The target was a Cro/CI family transcriptional regulator from Enterobacterales.

Target sequence: MKPVIKTKITGLATKSEIARRIGVKPQAVHQWMLKHIPPYQVIPFCAALEWSVTPHQVDPVLYPNPNDGLPAELHGSSAAA

Starting nanobody, numbered sequentially along the chain: QVQLQESGGGLVQAGGSLRLSCAVSGSDYSEYGTDWYRQAPGKQRELVASLTGRNNTAYADSVKGRFTITRDNAKNTVYLQMNSLKPEDTAVYYCHAGLRILSSSTPAGHYWGQGTQVTVSS

Structure prediction before any mutation:
Amino acid sequence: MKPVIKTKITGLATKSEIARRIGVKPQAVHQWMLKHIPPYQVIPFCAALEWSVTPHQVDPVLYPNPNDGLPAELHGSSAAA
Amino acid sequence: QVQLQESGGGLVQAGGSLRLSCAVSGSDYSEYGTDWYRQAPGKQRELVASLTGRNNTAYADSVKGRFTITRDNAKNTVYLQMNSLKPEDTAVYYCHAGLRILSSSTPAGHYWGQGTQVTVSS
Repeated sequence: MKPVIKTKITGLATKSEIARRIGVKPQAVHQWMLKHIPPYQVIPFCAALEWSVTPHQVDPVLYPNPNDGLPAELHGSSAAA
Repeated sequence: QVQLQESGGGLVQAGGSLRLSCAVSGSDYSEYGTDWYRQAPGKQRELVASLTGRNNTAYADSVKGRFTITRDNAKNTVYLQMNSLKPEDTAVYYCHAGLRILSSSTPAGHYWGQGTQVTVSS
């Protein structure tokens, strides 16, 4: 995850609120932000942020194309980001 | 519905400056985080700068120290001040507004402007 994406995420939401929306402990989200988000948690994480960041922005190795993992309704111009 | 209109693009010499504007109309703008993205020919669109509603700013490493994102709430406008421009800054610049998801009951939304061309000649 690029540093600019990490900084954007911290301005959008608290780790506790992200954790509540996913159903994990806040310490898990804290560790994810320090290291990496587990592959199976990338989609729930983006959904908890209401797609303000994309799976590609969060994990470009697992999601190499900008639209990878995005809901189909978001593939238009917003998916270019 | 929220609408975004970018302006301030153009042709500039390397080392020059431009200020992009993103005028926001529609619902309560203070509930949205605002970003600038850019897309160069043959490249993927990339996040350049982000401003949340609490003046938290983020910058891509390639623009840190040269670009500044600011907000004028009285004018419902977000600015990108671009200094020390380089030919590699040449791109279409897009304004994006996304909900500050965890700050209110305002419905989620993602809004894009049409883009403004910035061309930096050497």

All structures and binding outcomes here are computed predictions, and none was measured in an experiment.

## Round 1: S50→E/T57→I

Both mutations were in the binder's CDR2, where S50 rested against the target's K8 and T57 only grazed its T7. Predicted binding was much weaker than for the starting nanobody. The variant could not be placed reliably on the target, and this round alone could not show which mutation was responsible.

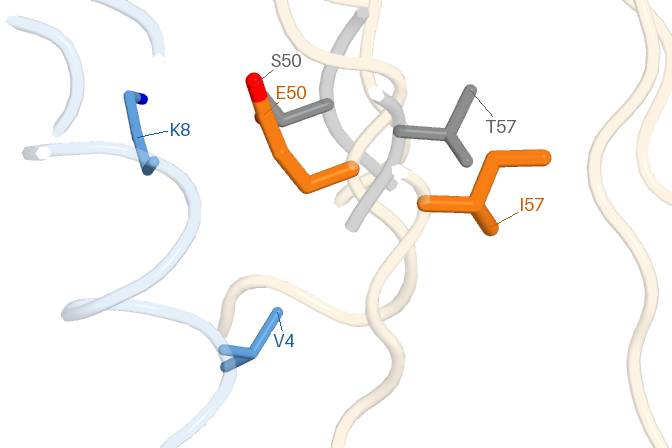
S50→E/T57→I, with old side chains in gray, new ones in orange and target V4 and K8 in blue. Here and below, any dashes link polar atoms that lie close in one sampled model; some don't hold up in repeat predictions, and the text doesn't count them.

## Round 2: L102→A

This mutation shortened a CDR3 leucine that had no consistent contact with the target. Predicted affinity was essentially unchanged, and the starting design remained the current lead. A102 found no partner either, although the binder shifted and its Y32 met target S52. The leucine side chain probably contributed little.

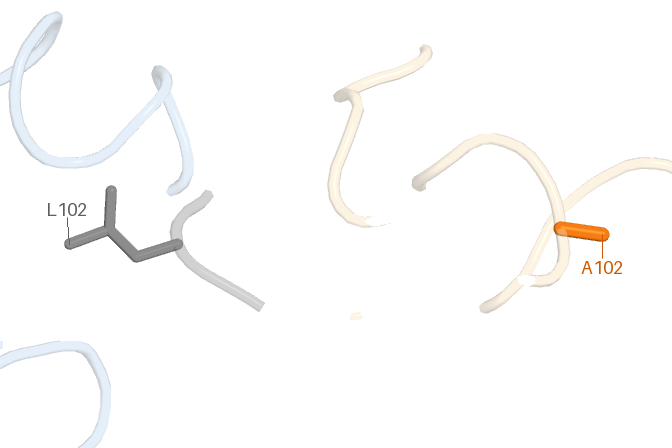
L102→A, with the old binder overlaid on the new pose and no target residue close enough to draw.

## Round 3: S50→E

The CDR2 serine lying against target K8 became glutamate, this time alone. The variant underperformed badly in silico and again had no dependable binding mode, so this mutation sufficed without T57→I. An acid next to a lysine can look attractive, but K8 already formed a salt bridge with binder D35. A second, longer acid may have crowded that pair and repelled D35.

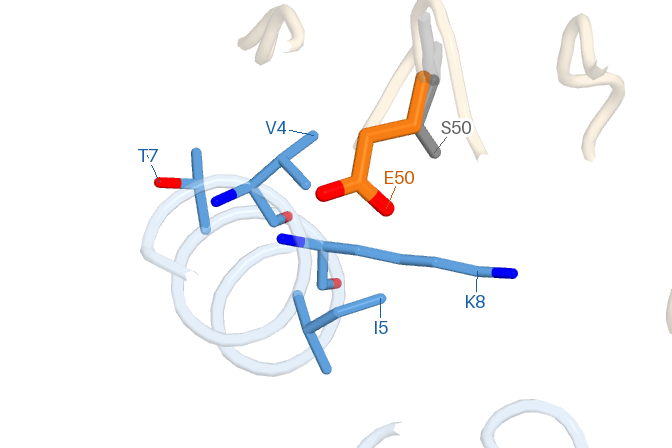
S50→E, overlaid on the earlier pose, with target V4, I5, T7 and K8.

## Round 4: R100→S

Serine replaced a CDR3 arginine that had no lasting contact with the target. The modelled interaction got weaker. The binder moved, and S100 just brushed target E50. Losing a positive charge near that glutamate may have cost some longer-range attraction.

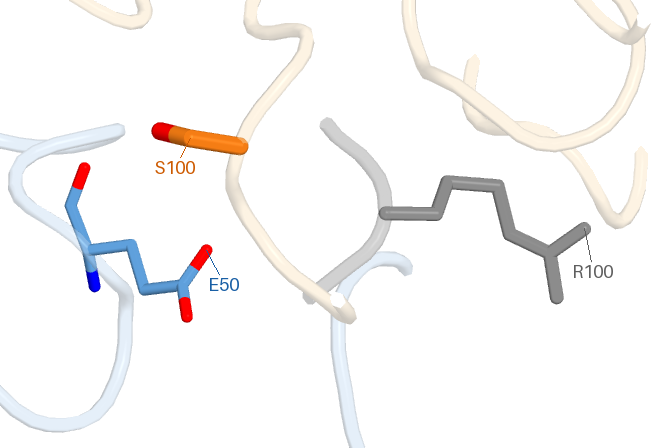
R100→S near target E50, with the old binder overlaid on the new pose.

## Round 5: S50→N/N56→Y

Two CDR2 side chains grew: S50, which touched target K8, and N56, which touched target G11. The modelled interface deteriorated sharply, leaving no trustworthy pose to inspect. Asparagine is neutral, so extra bulk alone might be a problem at position 50, although the large tyrosine could equally have been responsible.

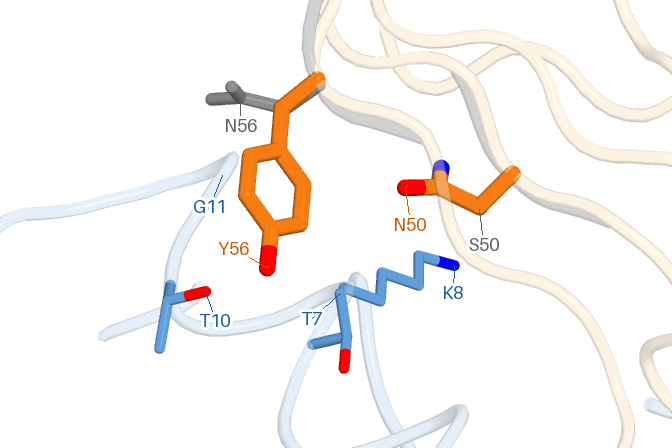
S50→N/N56→Y, overlaid on the earlier pose, with target T7, K8, T10 and G11.

## Round 6: S50→G

This mutation removed the small CDR2 side chain beside target K8 altogether. Predicted affinity was lower, though the drop was smaller than with glutamate. The binder's placement was once more uncertain. Glycine gives up side-chain contact and loosens the backbone, so the variants together suggested that serine was about the size this spot could use.

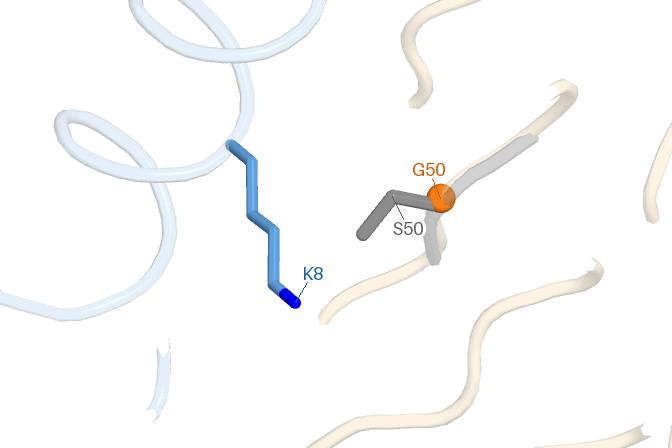
S50→G, overlaid on the earlier pose, beside target K8.

## Round 7: T57→N/A108→D

Both original residues made only glancing contacts, T57 in CDR2 with target T7 and A108 in CDR3 with target E50. In silico, the pair underperformed the current lead. N57 still skimmed T7, but D108 had no stable partner, and in the shifted pose binder N56 left target G11. Repulsion between D108 and E50 was a plausible cause, though it was not isolated.

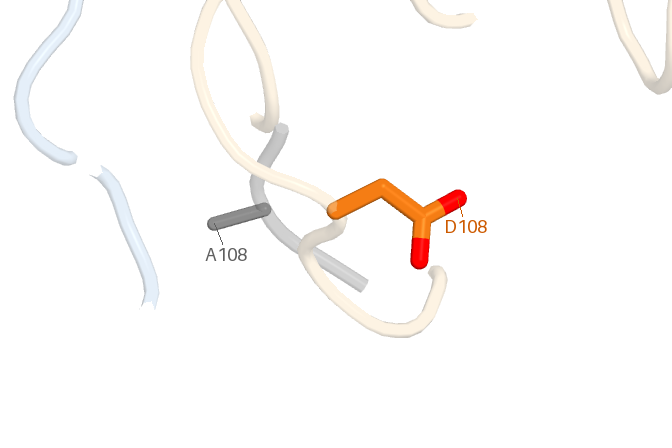
A108→D, with the old binder overlaid on the new pose and no target residue within drawing range.

## Round 8: N56→T/P107→R

N56 in CDR2 sat against target G11, while P107 in CDR3 made no regular contact. Predicted binding was much stronger, and this variant became the current lead, with both mutations carried forward.

R107 formed a salt bridge with target E73, and T56 kept the contact with G11. As the pose adjusted, binder T52 gained a hydrogen bond to the G11 backbone, and binder R54 also settled against that residue. Having no side chain, a glycine lets a loop approach its helix closely. Either the new charge pair or the snugger CDR2 could have explained the gain, so neither mutation could take sole credit.

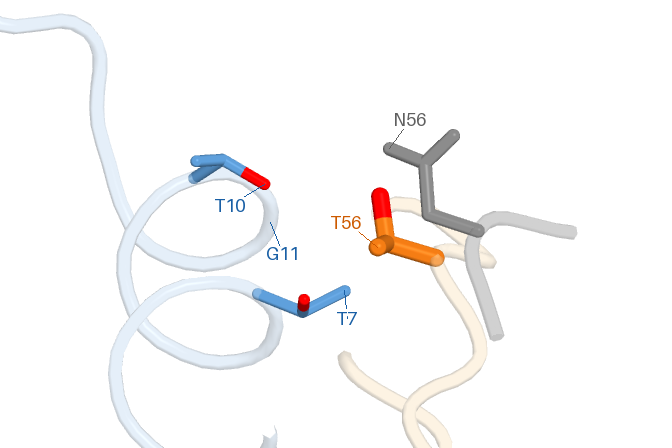
N56→T with target T7, T10 and G11.

## Round 9: Y32→N

In the current lead, Y32 of CDR1 lay against target E50 and hydrogen-bonded to it. With asparagine there, predicted affinity was far lower. N32 bonded to target S52 instead, and the binder repositioned. Its L47 gained contact with target I5, and its R107 with target W51 and L74, but its S50 and T52 lost target K8 and G11. The shorter side chain may have favored a pose that pulled CDR2 away.

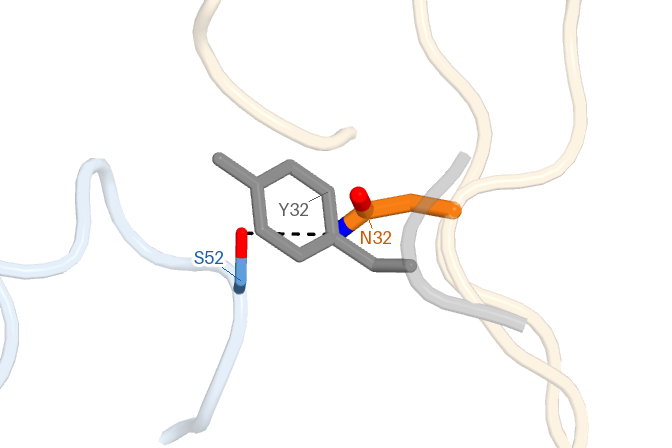
Y32→N near target S52, with the old binder overlaid on the new pose.

## Round 10: A108→L

Leucine replaced the CDR3 alanine that scarcely reached target E50. The modelled interface improved, and the mutation joined the previous two in the current lead. L108 made fuller contact with E50, although binder R54 lost its contact with target G11. Glutamate has a nonpolar stretch below its charged tip, and leucine probably had the reach to cover it without introducing repulsion.

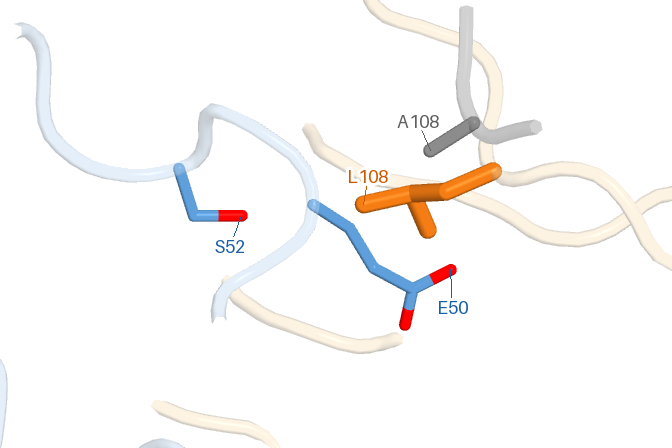
A108→L with target E50 and S52.

## Round 11: Y32→F/H110→Y

Binder Y32 now rested on target L12 and S52. In CDR3, H110 hydrogen-bonded to the backbone of target E50 and touched target W51 and L74. Changing both made the modelled interaction much weaker.

The pose shifted and F32 had no persistent contact. Y110 stayed against W51, bonding to its backbone instead of E50's, and no longer touched L74. The missing hydroxyl at 32, the larger ring at 110, or both may have disturbed the fit.

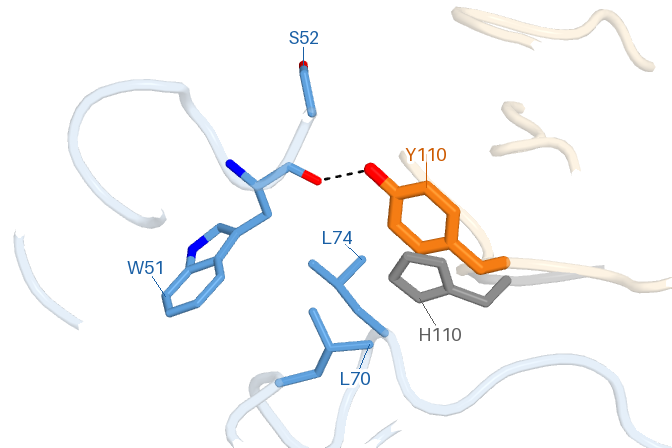
H110→Y with target W51, S52, L70 and L74, the old binder overlaid on the new pose.

## Round 12: Y32→R/L108→E

Charged residues replaced binder Y32, which contacted target L12 and S52, and binder L108, which covered target E50. The result underperformed in silico by a wide margin.

Neither new side chain held onto the target. The binder moved, bringing its L102 against target L12 and A13, but its R100 and R107 lost their salt bridges to target E50 and E73. An acid facing E50 was again a suspect, though the arginine may have contributed.

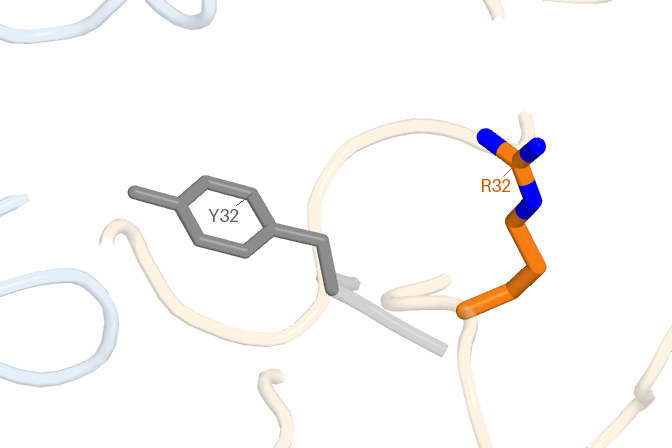
Y32→R, with the old binder overlaid on the new pose and no target residue near enough to show.

## Round 13: T52→M/T57→K

In CDR2, T52 nestled against target G11 and L12 and hydrogen-bonded to the G11 backbone, while T57 lightly touched target T7. Predicted binding was weaker than for the current lead.

M52 touched target K8 as well as G11 and L12, but had no hydroxyl to keep the bond, and K57 remained peripheral. Losses elsewhere included the salt bridge from binder R107 to target E73. Methionine's extra surface may have been a poor trade for threonine's compact polar fit, although it was never tried alone.

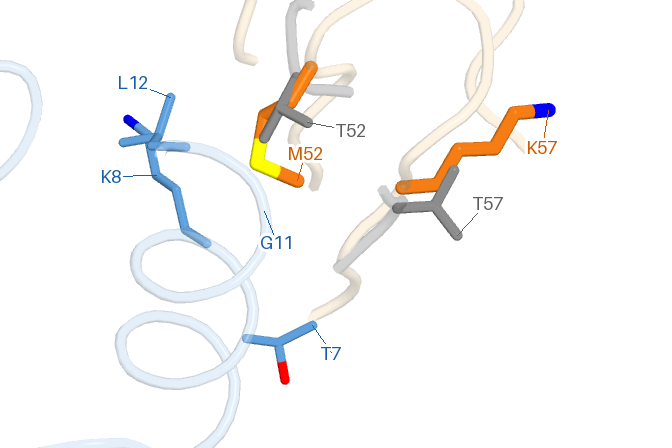
T52→M/T57→K with target T7, K8, G11 and L12.

## Round 14: A58→E/L108→T

A58 in CDR2 was tucked against target T7 and K8, and L108 in CDR3 against target E50. The modelled interface deteriorated severely.

In the altered pose, E58 touched target V4 instead, and T108 hydrogen-bonded to target S52 and, backbone to backbone, to E50. Meanwhile binder S50 lost K8, and binder T52 lost its bond to target G11. Glutamate may have been too large for the alanine's space, with the new hydrogen bonds unable to make up for a displaced CDR2.

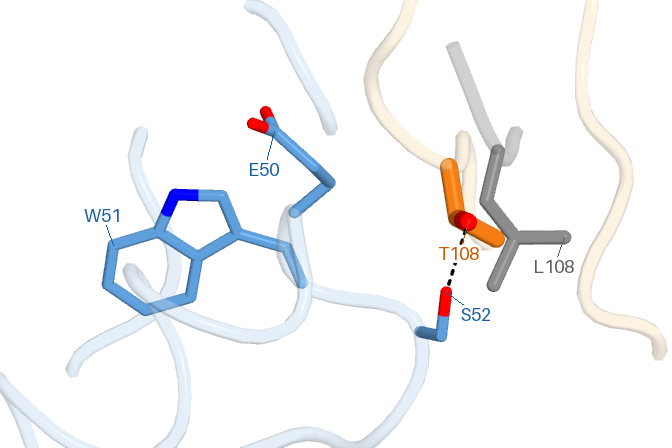
L108→T with target E50, W51 and S52, the old binder overlaid on the new pose.

## Round 15: Y32→K

Lysine replaced the CDR1 tyrosine that leaned on target L12 and S52. Predicted affinity stayed about level, and the mutation was not kept. K32 preserved the L12 contact and formed a salt bridge with target E50, but also approached the positive target R21. Attraction and repulsion may have roughly cancelled, while the long chain supplied reach that asparagine lacked.

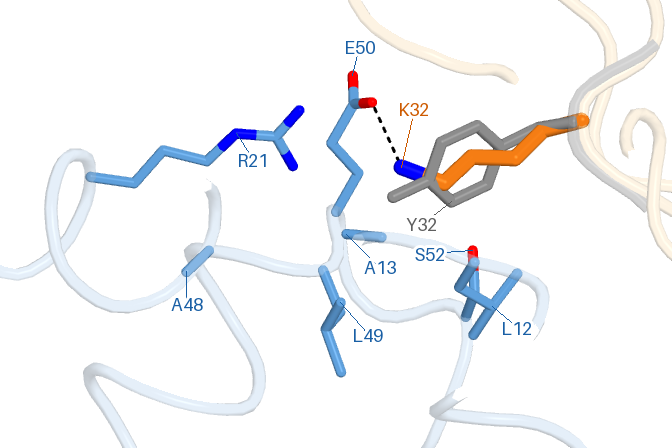
Y32→K among target residues including L12, R21, E50 and S52.

## Round 16: Y59→W/L108→D

Y59 in CDR2 made marginal contact with target V4, while L108 in CDR3 lay over target E50. With both mutated, the modelled interaction was far weaker. W59 remained marginal, D108 had no steady partner, and a change in pose took binder Y32 off target L12 and S52. This again fitted repulsion from E50, although every acid at 108 had come with a second mutation.

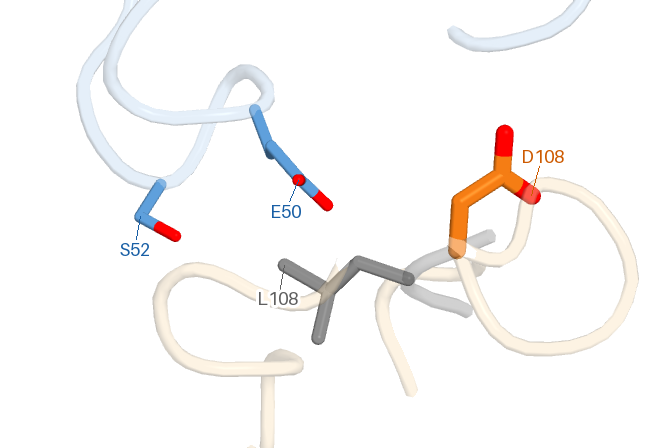
L108→D with target E50 and S52.

## Round 17: T57→S

This mutation removed a methyl group from the CDR2 threonine that grazed target T7. There was no appreciable change in predicted binding, so the current lead stood. S57 touched T7 just as lightly. Elsewhere, binder Q44 gained contact with target P66 and binder R45 lost target A81. The methyl probably mattered little at this edge of the interface.

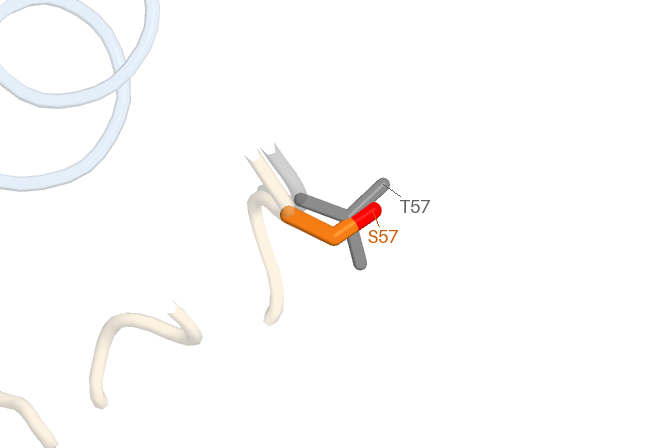
T57→S, with no target residue close enough to draw.

## The best design and what the predictions favor

The best design was the lead from round 10, carrying N56→T/P107→R/A108→L. It far outperformed the starting nanobody in silico, and its interface was predicted with confidence.

Final sequence: QVQLQESGGGLVQAGGSLRLSCAVSGSDYSEYGTDWYRQAPGKQRELVASLTGRNTTAYADSVKGRFTITRDNAKNTVYLQMNSLKPEDTAVYYCHAGLRILSSSTRLGHYWGQGTQVTVSS

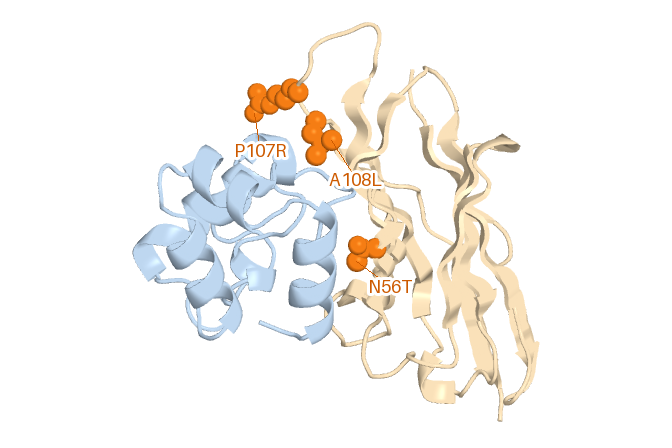
The final complex, with the target in pale blue, the binder in pale orange and the N56→T/P107→R/A108→L side chains as orange spheres.

Along the target's helix from V4 to L12, the predictions favor a close fit built largely from small binder residues. These are serine at 50 beside the salt bridge from binder D35 to target K8, alanine at 58, and threonines at 52 and 56 against target G11. Framework residues complete the surface, with L47 on target V4 and I5, Y37 bonding to target Q57, and R45 and W112 on the target's C-terminal tail.

Around target E50 and E73, they favor arginines at binder positions 100 and 107, a nonpolar leucine at 108, and histidine at 110 bonding to the target backbone. Binder position 32 appears to need a long side chain that stays in contact, as tyrosine and lysine did.

The clearest things to avoid are an acid or glycine at binder position 50, asparagine at 32, and loss of the arginine at 100. Acids at 108 and bulkier residues at 52, 58 or 110 also look unfavorable, though that evidence came only from paired mutations.